# Mutating a nanobody against VacJ, side chain by side chain

A tryptophan on a helix of the target, VacJ, sat at the center of this site, with the nanobody's CDR2 lying against it.

VacJ sequence: MYFVDRSVAVIKPKEPFLNWLNNVPGNDTDLTLDSLRADCTVILLPEFTDPEEGVSRIDDMADQLFKIELASWYEDEALWPTDRSLKAFWEWFDVEIHSTVLDSVDEDIHNYPAAEL

Starting nanobody: EVQLVESGGGVVQPGGSLRLSCAASGFPLSFYWNYWYRQAAGIERELIASISTMGATQYVDSVKGRFTISRDNSENTMYLQMNSLRAEDTGLYYCATSSPDPGDPDKVWGQGTLVTVSS

Predicted starting complex, target first:
């Protein structure tokens, strides 16, 4: 078991995201908030001791995180919400921040670029 | 390096079924959008099915209800189950993914597998 020099944030969709997703034209699924939150995106952050530093880093990448979450469901940007302000981000997501991360694997993490927007 | 390899194409009678496979190497398939395209002779490639990173599927009307895209993350492979095949489904079938390079809009493509539907 290995400590890593990273902290984490869990990006948890809220009701506005669910409402958007269920109202996208051509959507055949009727999702619940519980099902949507059962497998959330986790991001690695530089390690921190002050939780406010973690929040500040999320603020700086909020637009990118919003787009990543939207693109994981619908690639067509015409279907995305037009208001993706910092205020909208915090209305659409809860962010759960944790400082301690353990890696159970005795190997380096391999990075793959996220498909970007 | 990144590769996609299609298999499972062949000759089938109308009303028959085929299952196409697309094995990915060099990257995890589930991190990217996955697609099936087809190309009939003299026509541009047509997107027919897609599966998102979250597993949401989309289809063009001409295949909806007959074709199913799926992904097996443990095998790093995507599939296209084709049922109730018609002569107009004849063509080259390509799998593709969104680019793993953030600055590159070009998809990663397989080589294609031929599907022929004839009596």
């Amino acid at each position: 078991m290995y400590f890593v020099d990273r902290s984490v944030a869990v990006i948890k969709p809220k009701e506005p995201f669910l409402n958007w997703l269920n109202n996208v034209p051509g959507n055949d699924t009727d999702l619940t908030l519980d099902s949507l939150r059962a497998d959330c995106t986790v991001i690695l952050l530089p390690e921190f001791t002050d939780p406010e530093e973690g929040v500040s880093r999320i603020d700086d990448m909020a637009d990118q995180l919003f787009k990543i979450e939207l693109a994981s469901w619908y690639e067509d940007e015409a279907l995305w919400p037009t208001d993706r302000s910092l205020k909208a981000f915090w209305e659409w997501f809860d962010v759960e921040i944790h400082s301690t991360v353990l890696d159970s694997v005795d190997e380096d993490i391999h990075n793959y670029p996220a498909a970007e927007l | 390096e990144v590769q996609l390899v299609e298999s499972g194409g062949g000759v089938v009678q109308p009303g028959g079924s085929l299952r196409l496979s697309c094995a990915a190497s060099g990257f995890p398939l589930s991190f990217y959008w996955n697609y099936w395209y087809r190309q009939a002779a003299g026509i541009e490639r047509e997107l027919i099915a897609s599966i998102s990173t979250m597993g949401a599927t989309q289809y063009v009307d001409s295949v909806k209800g007959r074709f199913t895209i799926s992904r097996d993350n443990s095998e790093n492979t995507m599939y296209l189950q084709m049922n109730s095949l018609r002569a107009e489904d004849t063509g080259l079938y390509y799998c593709a993914t969104s680019s793993p390079d953030p600055g590159d809009p070009d998809k990663v493509w397989g080589q294609g597998t031929l599907v022929t539907v004839s009596s």

All structures were predicted, and each mutation's effect was judged from the modelled interface rather than measured. Numbering runs sequentially along each chain, without an antibody scheme.

At the start, nanobody W33, Y35 and CDR2 covered target residues A71 to E75, including that tryptophan, W73. At a second patch, nanobody F27, P28 and F31 rested on target Y112, while nanobody Y32 and P102 met target P113. Each candidate was built from, and compared with, the best design so far, called the template.

## Y35H + P100A

The candidate carrying Y35H + P100A was predicted to bind worse. In CDR1, Y35 had leaned on target E75 and hydrogen bonded to it, while P100 in CDR3 only grazed target P113. The shorter histidine may have failed to reach the glutamate, but the candidate could not be placed reliably, and this pair alone could not assign blame. Neither mutation was kept.

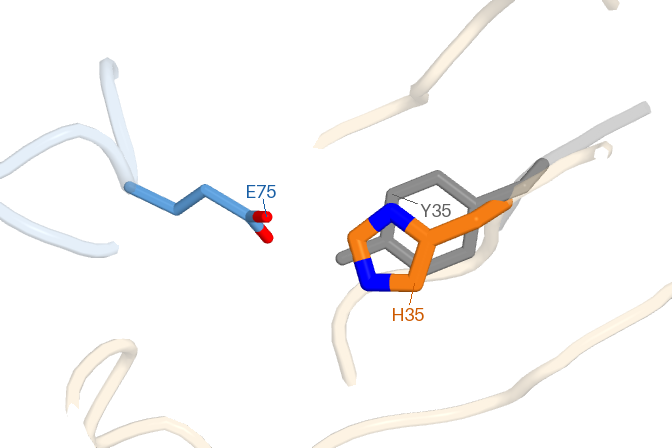
Y35H beside target E75, with the old side chain gray, the new one orange and the target blue. These views use one predicted model apiece and draw its polar contacts as dashes; only those that persist from model to model count as bonds in the text.

## M54R

With M54R, the modelled interface improved greatly. The CDR2 methionine had lain against target S72 and W73, with a backbone-to-backbone hydrogen bond to S72. Arginine preserved all this and reached further across the target, adding hydrogen bonds to T41 and the D39 backbone and a salt bridge to E69. Its long stem apparently stood in for methionine while its charged tip suited the acidic surroundings. This candidate became the template.

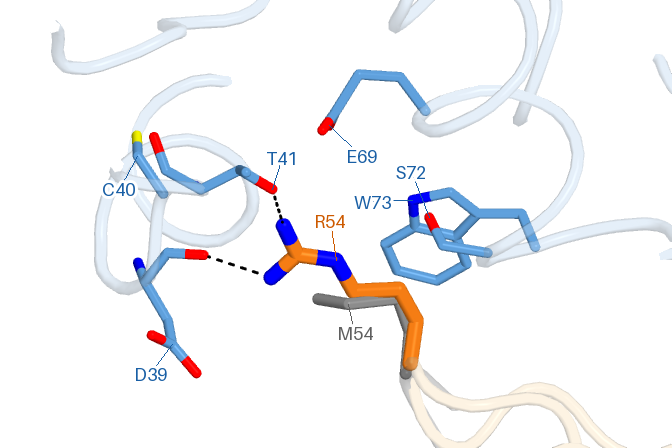
M54R among target D39, C40, T41, E69, S72 and W73.

## F31V + Y32L

F31V + Y32L was computed to be strongly unfavorable. In CDR1, F31 had rested on target Y112, and Y32 had hydrogen bonded to the backbone of target P113. Valine and leucine offer neither a flat ring nor a hydroxyl, which may have loosened this patch, although no trustworthy pose emerged to show it. Both aromatics stayed.

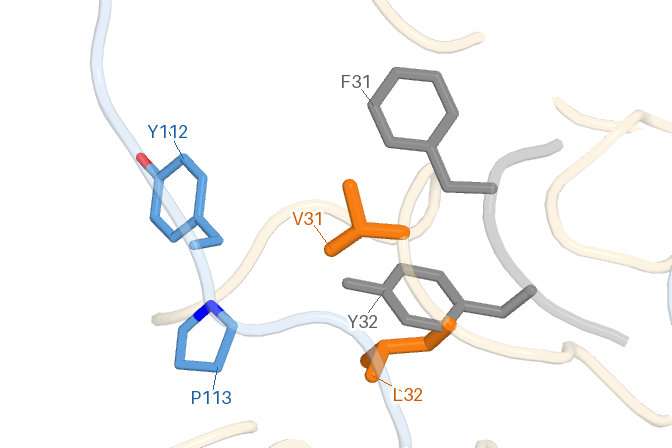
F31V + Y32L next to target Y112 and P113.

## W33Y + T53I

The pair W33Y + T53I was predicted to bind better. In CDR1, W33 had covered target W73, Y74 and E75 and hydrogen bonded to the A71 backbone. Tyrosine gave up the packing on W73 but bonded to the target backbone at A71, W73, Y74 and E75. In CDR2, I53 still touched target S72 and bonded to it backbone to backbone.

Nearby, nanobody S52 gained a hydrogen bond to the target W73 backbone, nanobody A56 reached target Y74, and nanobody R54 switched its salt bridge from target E69 to D39. Neither mutation could be credited alone, and both entered the template.

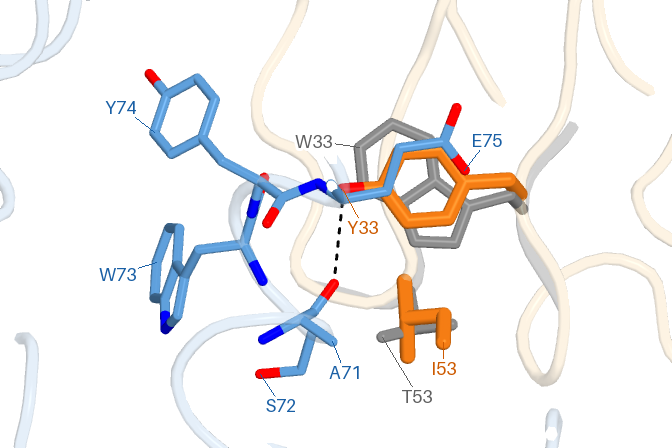
W33Y + T53I along target A71, S72, W73, Y74 and E75.

## R54N

The modelled interface deteriorated sharply with R54N. Asparagine stayed against target S72 and W73 and even added hydrogen bonding to S72, but the links to target D39 and T41 vanished, salt bridge included. A short, neutral side chain seemingly could not make up locally for arginine's reach and charge. R54 was retained.

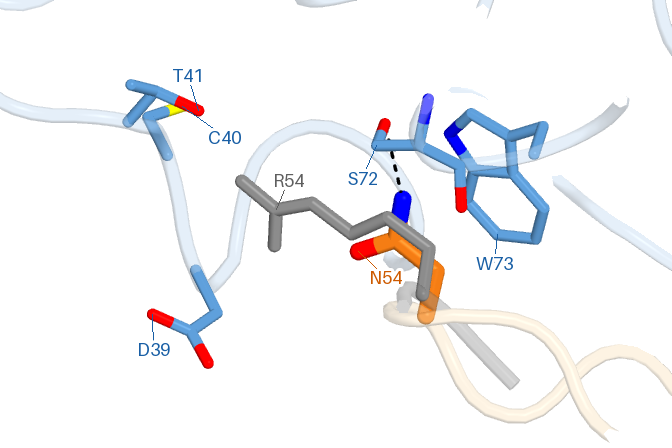
R54N with target D39, C40, T41, S72 and W73.

## S52L

S52L was predicted to bind far worse. The small CDR2 serine had nestled against target W73 and hydrogen bonded to the S72 and W73 backbone. Leucine touched target Y74 instead, and the pose shifted. Nanobody Y33 lost its bonds to the target Y74 and E75 backbone, and nanobody I53 lost its bond to target S72. New contacts with target A115 and L117 did not compensate. The branched side chain probably fitted poorly here, and the template kept serine.

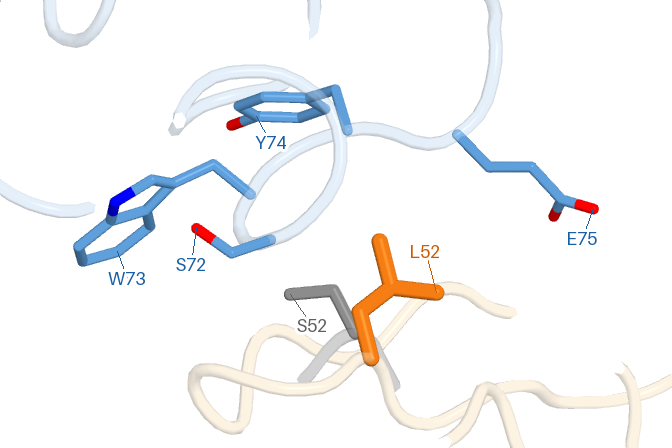
S52L facing target S72, W73, Y74 and E75.

## Y33L

Y33L left predicted binding about the same. Leucine kept only the packing against target E75, giving up tyrosine's contact with target Y74 and all its hydrogen bonds to the target backbone. Those bonds may have been worth little overall, since polar groups must shed water to form them. The template did not change.

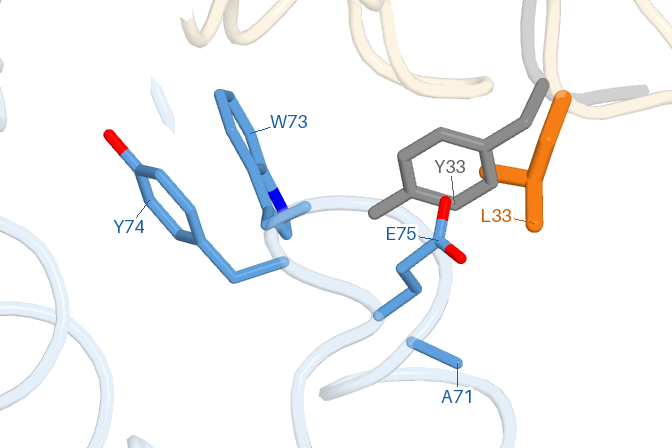
Y33L near target A71, W73, Y74 and E75.

## P28N

P28N was computed to be unfavorable. The CDR1 proline had sat against target Y112, whereas asparagine found no lasting partner. Proline rings pair well with aromatic faces and also stiffen loops, so either property might explain the loss. Proline stayed.

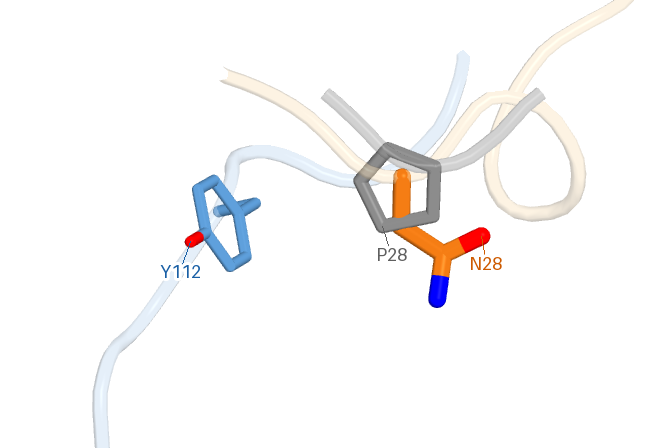
P28N beside target Y112.

## A56L + G103D

With A56L + G103D, the modelled interface held roughly level. In CDR2, leucine touched target W73 and Y74 just as alanine had, and CDR3 position 103 made no stable contact before or after. Nanobody R54 traded its salt bridge with target D39 for one with E69 and gained a hydrogen bond to target S72, while nanobody S52 lost its bond to target W73. Neither mutation was carried forward.

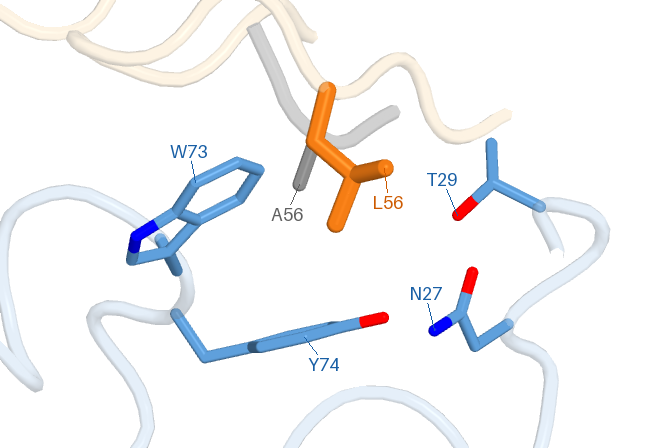
A56L with target N27, T29, W73 and Y74.

## F31R

The F31R candidate was predicted to bind worse. Phenylalanine had lain on target Y112, but arginine settled nowhere on the target, and nanobody P28 lost its hold on Y112 too. This suggested that the CDR1 rings worked as a cluster, which a flexible, charged side chain could not support. The template kept F31.

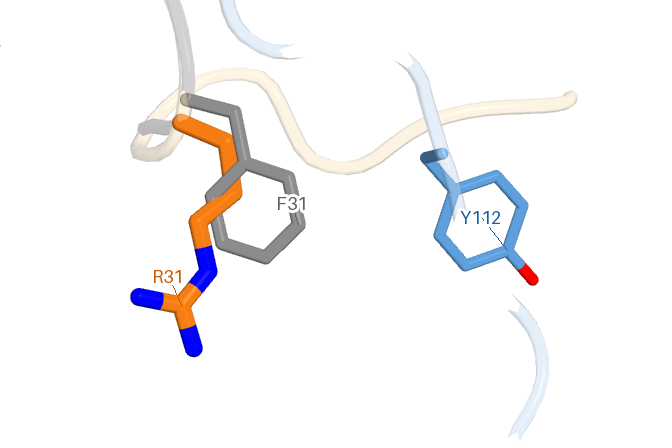
F31R next to target Y112.

## R54N + A56W

R54N + A56W made the modelled interface deteriorate severely. Asparagine again lost target D39 and T41. Tryptophan kept alanine's contact with target W73 and left Y74 for target L21, N27 and L31, while nanobody S52 lost its bond to the W73 backbone. Because R54N alone had already been very costly, the tryptophan's own effect was unclear, but its extra packing brought no rescue. Both were dropped.

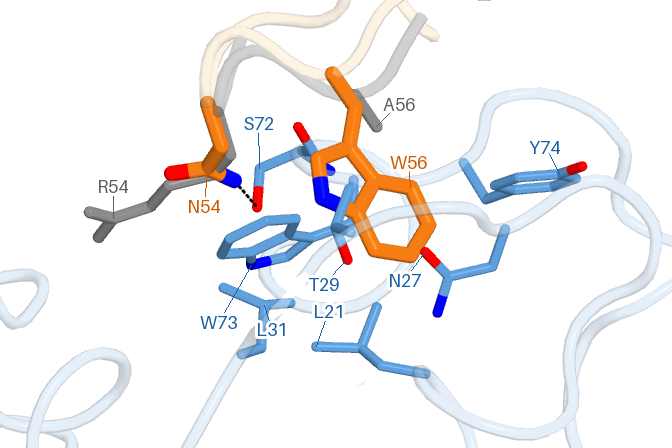
R54N + A56W among target L21, N27, T29, L31, S72, W73 and Y74.

## Y33P

Y33P was computed to be favorable. Proline touched only target E75 and made none of tyrosine's hydrogen bonds to the target backbone. The contacts did not explain the gain, since leucine had made the same contact without benefit. One possibility is that proline held CDR1 in a suitable shape by restricting its backbone. P33 joined I53 and R54 in the template.

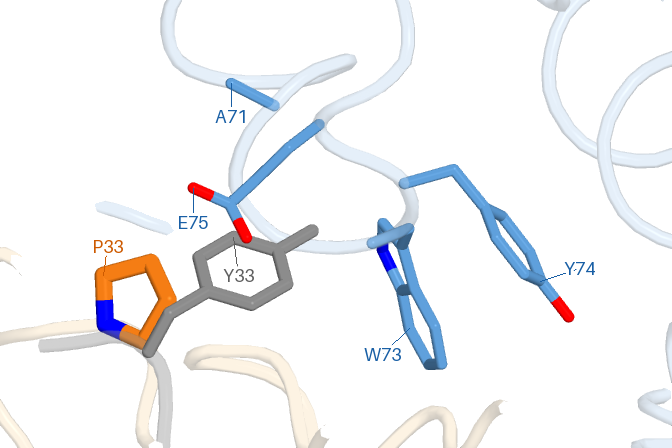
Y33P alongside target A71, W73, Y74 and E75.

## P100A

On its own, P100A made little difference to predicted binding. Alanine brushed target P113 as lightly as proline had. That pointed to Y35H as the likelier cause of the loss with Y35H + P100A, although the template had changed in between. The mutation was not adopted.

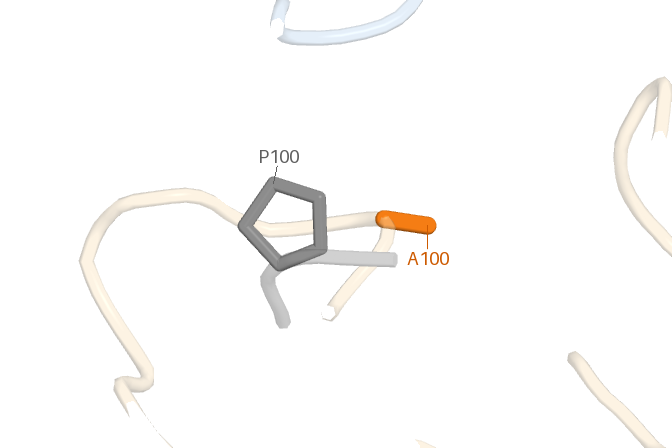
P100A, with the old nanobody laid onto the new pose and no target residue close enough to draw.

## S52F

S52F was computed to be roughly neutral. Phenylalanine gave up serine's hydrogen bonds to the target backbone but spread across target W73, Y74 and E75, so broader packing may have repaid the loss. Size alone therefore could not explain the leucine result. A flat ring might fit better, or P33 might have left room that Y33 had occupied in the earlier nanobody. Serine remained in the template.

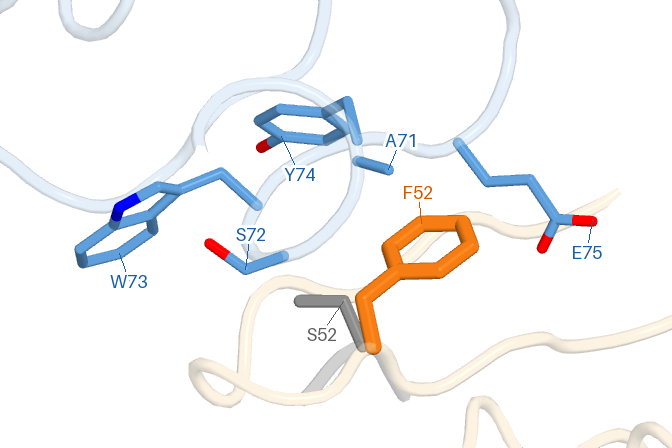
S52F against target A71, S72, W73, Y74 and E75.

## Y32T

With Y32T, the nanobody was predicted to bind much worse. In the template, this CDR1 tyrosine both pressed on target P113 and hydrogen bonded to its backbone. Threonine merely skimmed target A115. It also carries a hydroxyl, so the ring's reach and surface were probably what it lacked. Y32 was kept.

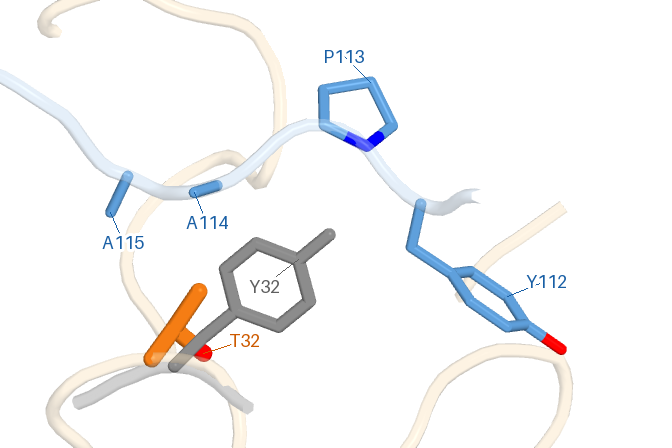
Y32T near target Y112, P113, A114 and A115.

## D104S

The modelled interface was essentially unchanged by D104S. Neither aspartate nor serine made a persistent target contact from this CDR3 position, so removing the charge presumably disturbed little. The template stayed as it was.

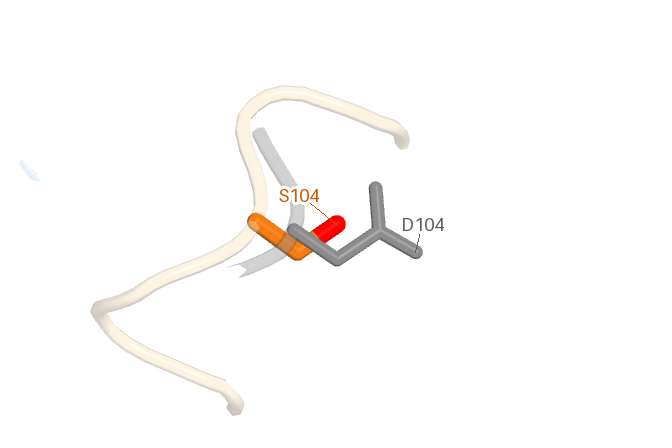
D104S, with no target residue near enough to be shown.

## P100F

P100F was predicted to bind about as well as the template. Despite its size, phenylalanine made only the same glancing contact with target P113 as proline and alanine. This CDR3 position seemed to lie at the rim, where extra hydrophobic surface found little to cover. Proline was retained.

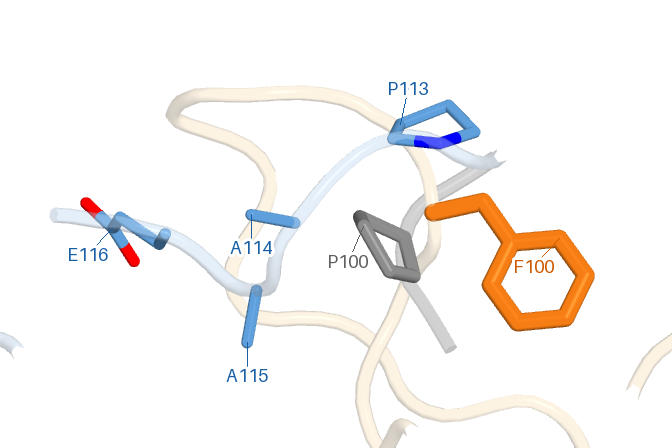
P100F beside target P113, A114, A115 and E116.

## S52H

The modelled interface deteriorated with S52H. Like phenylalanine, histidine lost serine's bonds to the target S72 and W73 backbone and lay across target W73, Y74 and E75. It also hydrogen bonded to E75, so the contacts alone did not explain why it fared worse. Burying a polar ring may have cost more than that bond returned. S52 stayed.

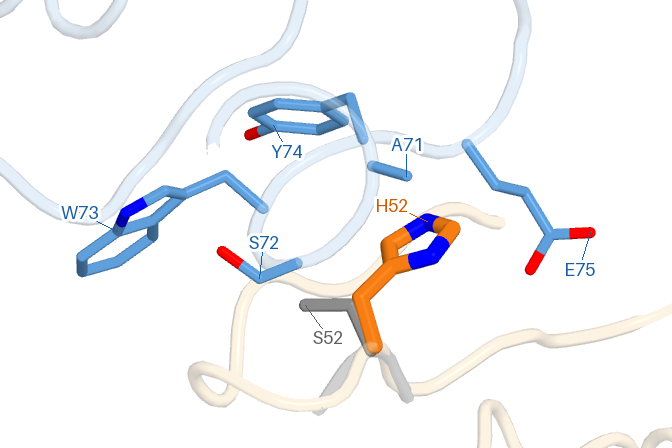
S52H with target A71, S72, W73, Y74 and E75.

## R54Y

R54Y was computed to be highly unfavorable. Tyrosine preserved the contacts with target S72 and W73 and hydrogen bonded to target T41 and E69, but lost both the salt bridge and the backbone bond to target D39. Together with methionine and asparagine, it suggested that neither length nor polarity sufficed without arginine's positive tip. The template kept R54.

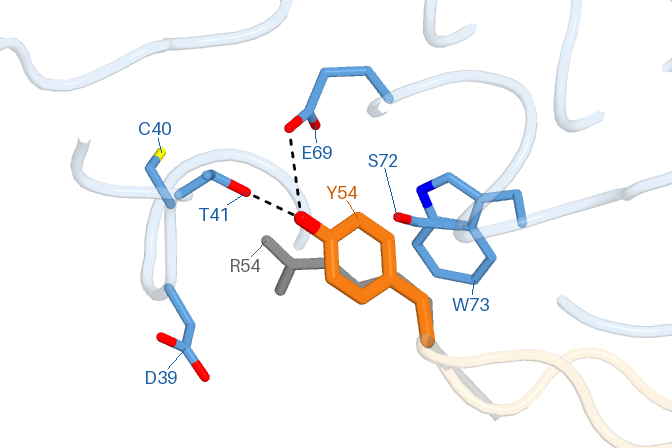
R54Y among target D39, C40, T41, E69, S72 and W73.

## What VacJ wants from a binder

The best design carried W33P + T53I + M54R. It was predicted to bind far better than the start, with a confidently modelled interface.

Final nanobody: EVQLVESGGGVVQPGGSLRLSCAASGFPLSFYPNYWYRQAAGIERELIASISIRGATQYVDSVKGRFTISRDNSENTMYLQMNSLRAEDTGLYYCATSSPDPGDPDKVWGQGTLVTVSS

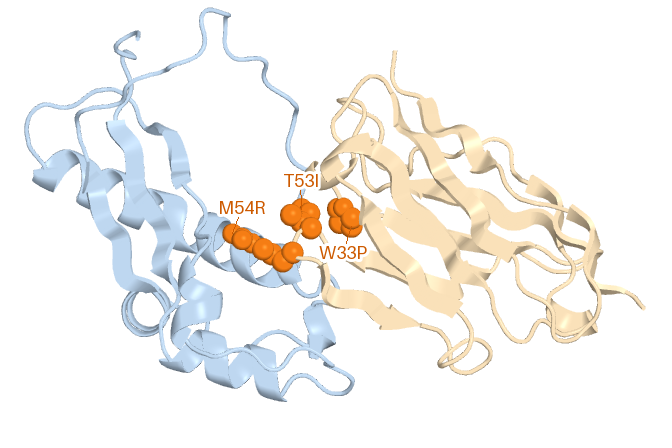
The whole final complex, with VacJ pale blue, the nanobody pale orange and the side chains that differ from the start as orange spheres.

The predictions most clearly favored arginine at nanobody position 54, where it lay along target S72 and W73 and reached D39 and T41. Every neutral residue tried there fared far worse. At target Y112 and P113, they favored keeping the rings of nanobody P28, F31 and Y32, which lay alongside the untested F27. Nanobody Y35 probably mattered against target E75, though it was never changed alone.

At nanobody position 33, proline was preferred even over a well-bonded tyrosine, while isoleucine at 53 was supported only as part of a pair. Serine was a sound choice at 52, with phenylalanine tolerated alongside P33. The mutations tried at 56, 100, 103 and 104 offered no evident gain. The predictions argued against removing the charge at 54, replacing the rings that faced target Y112 and P113, or putting leucine or histidine at 52.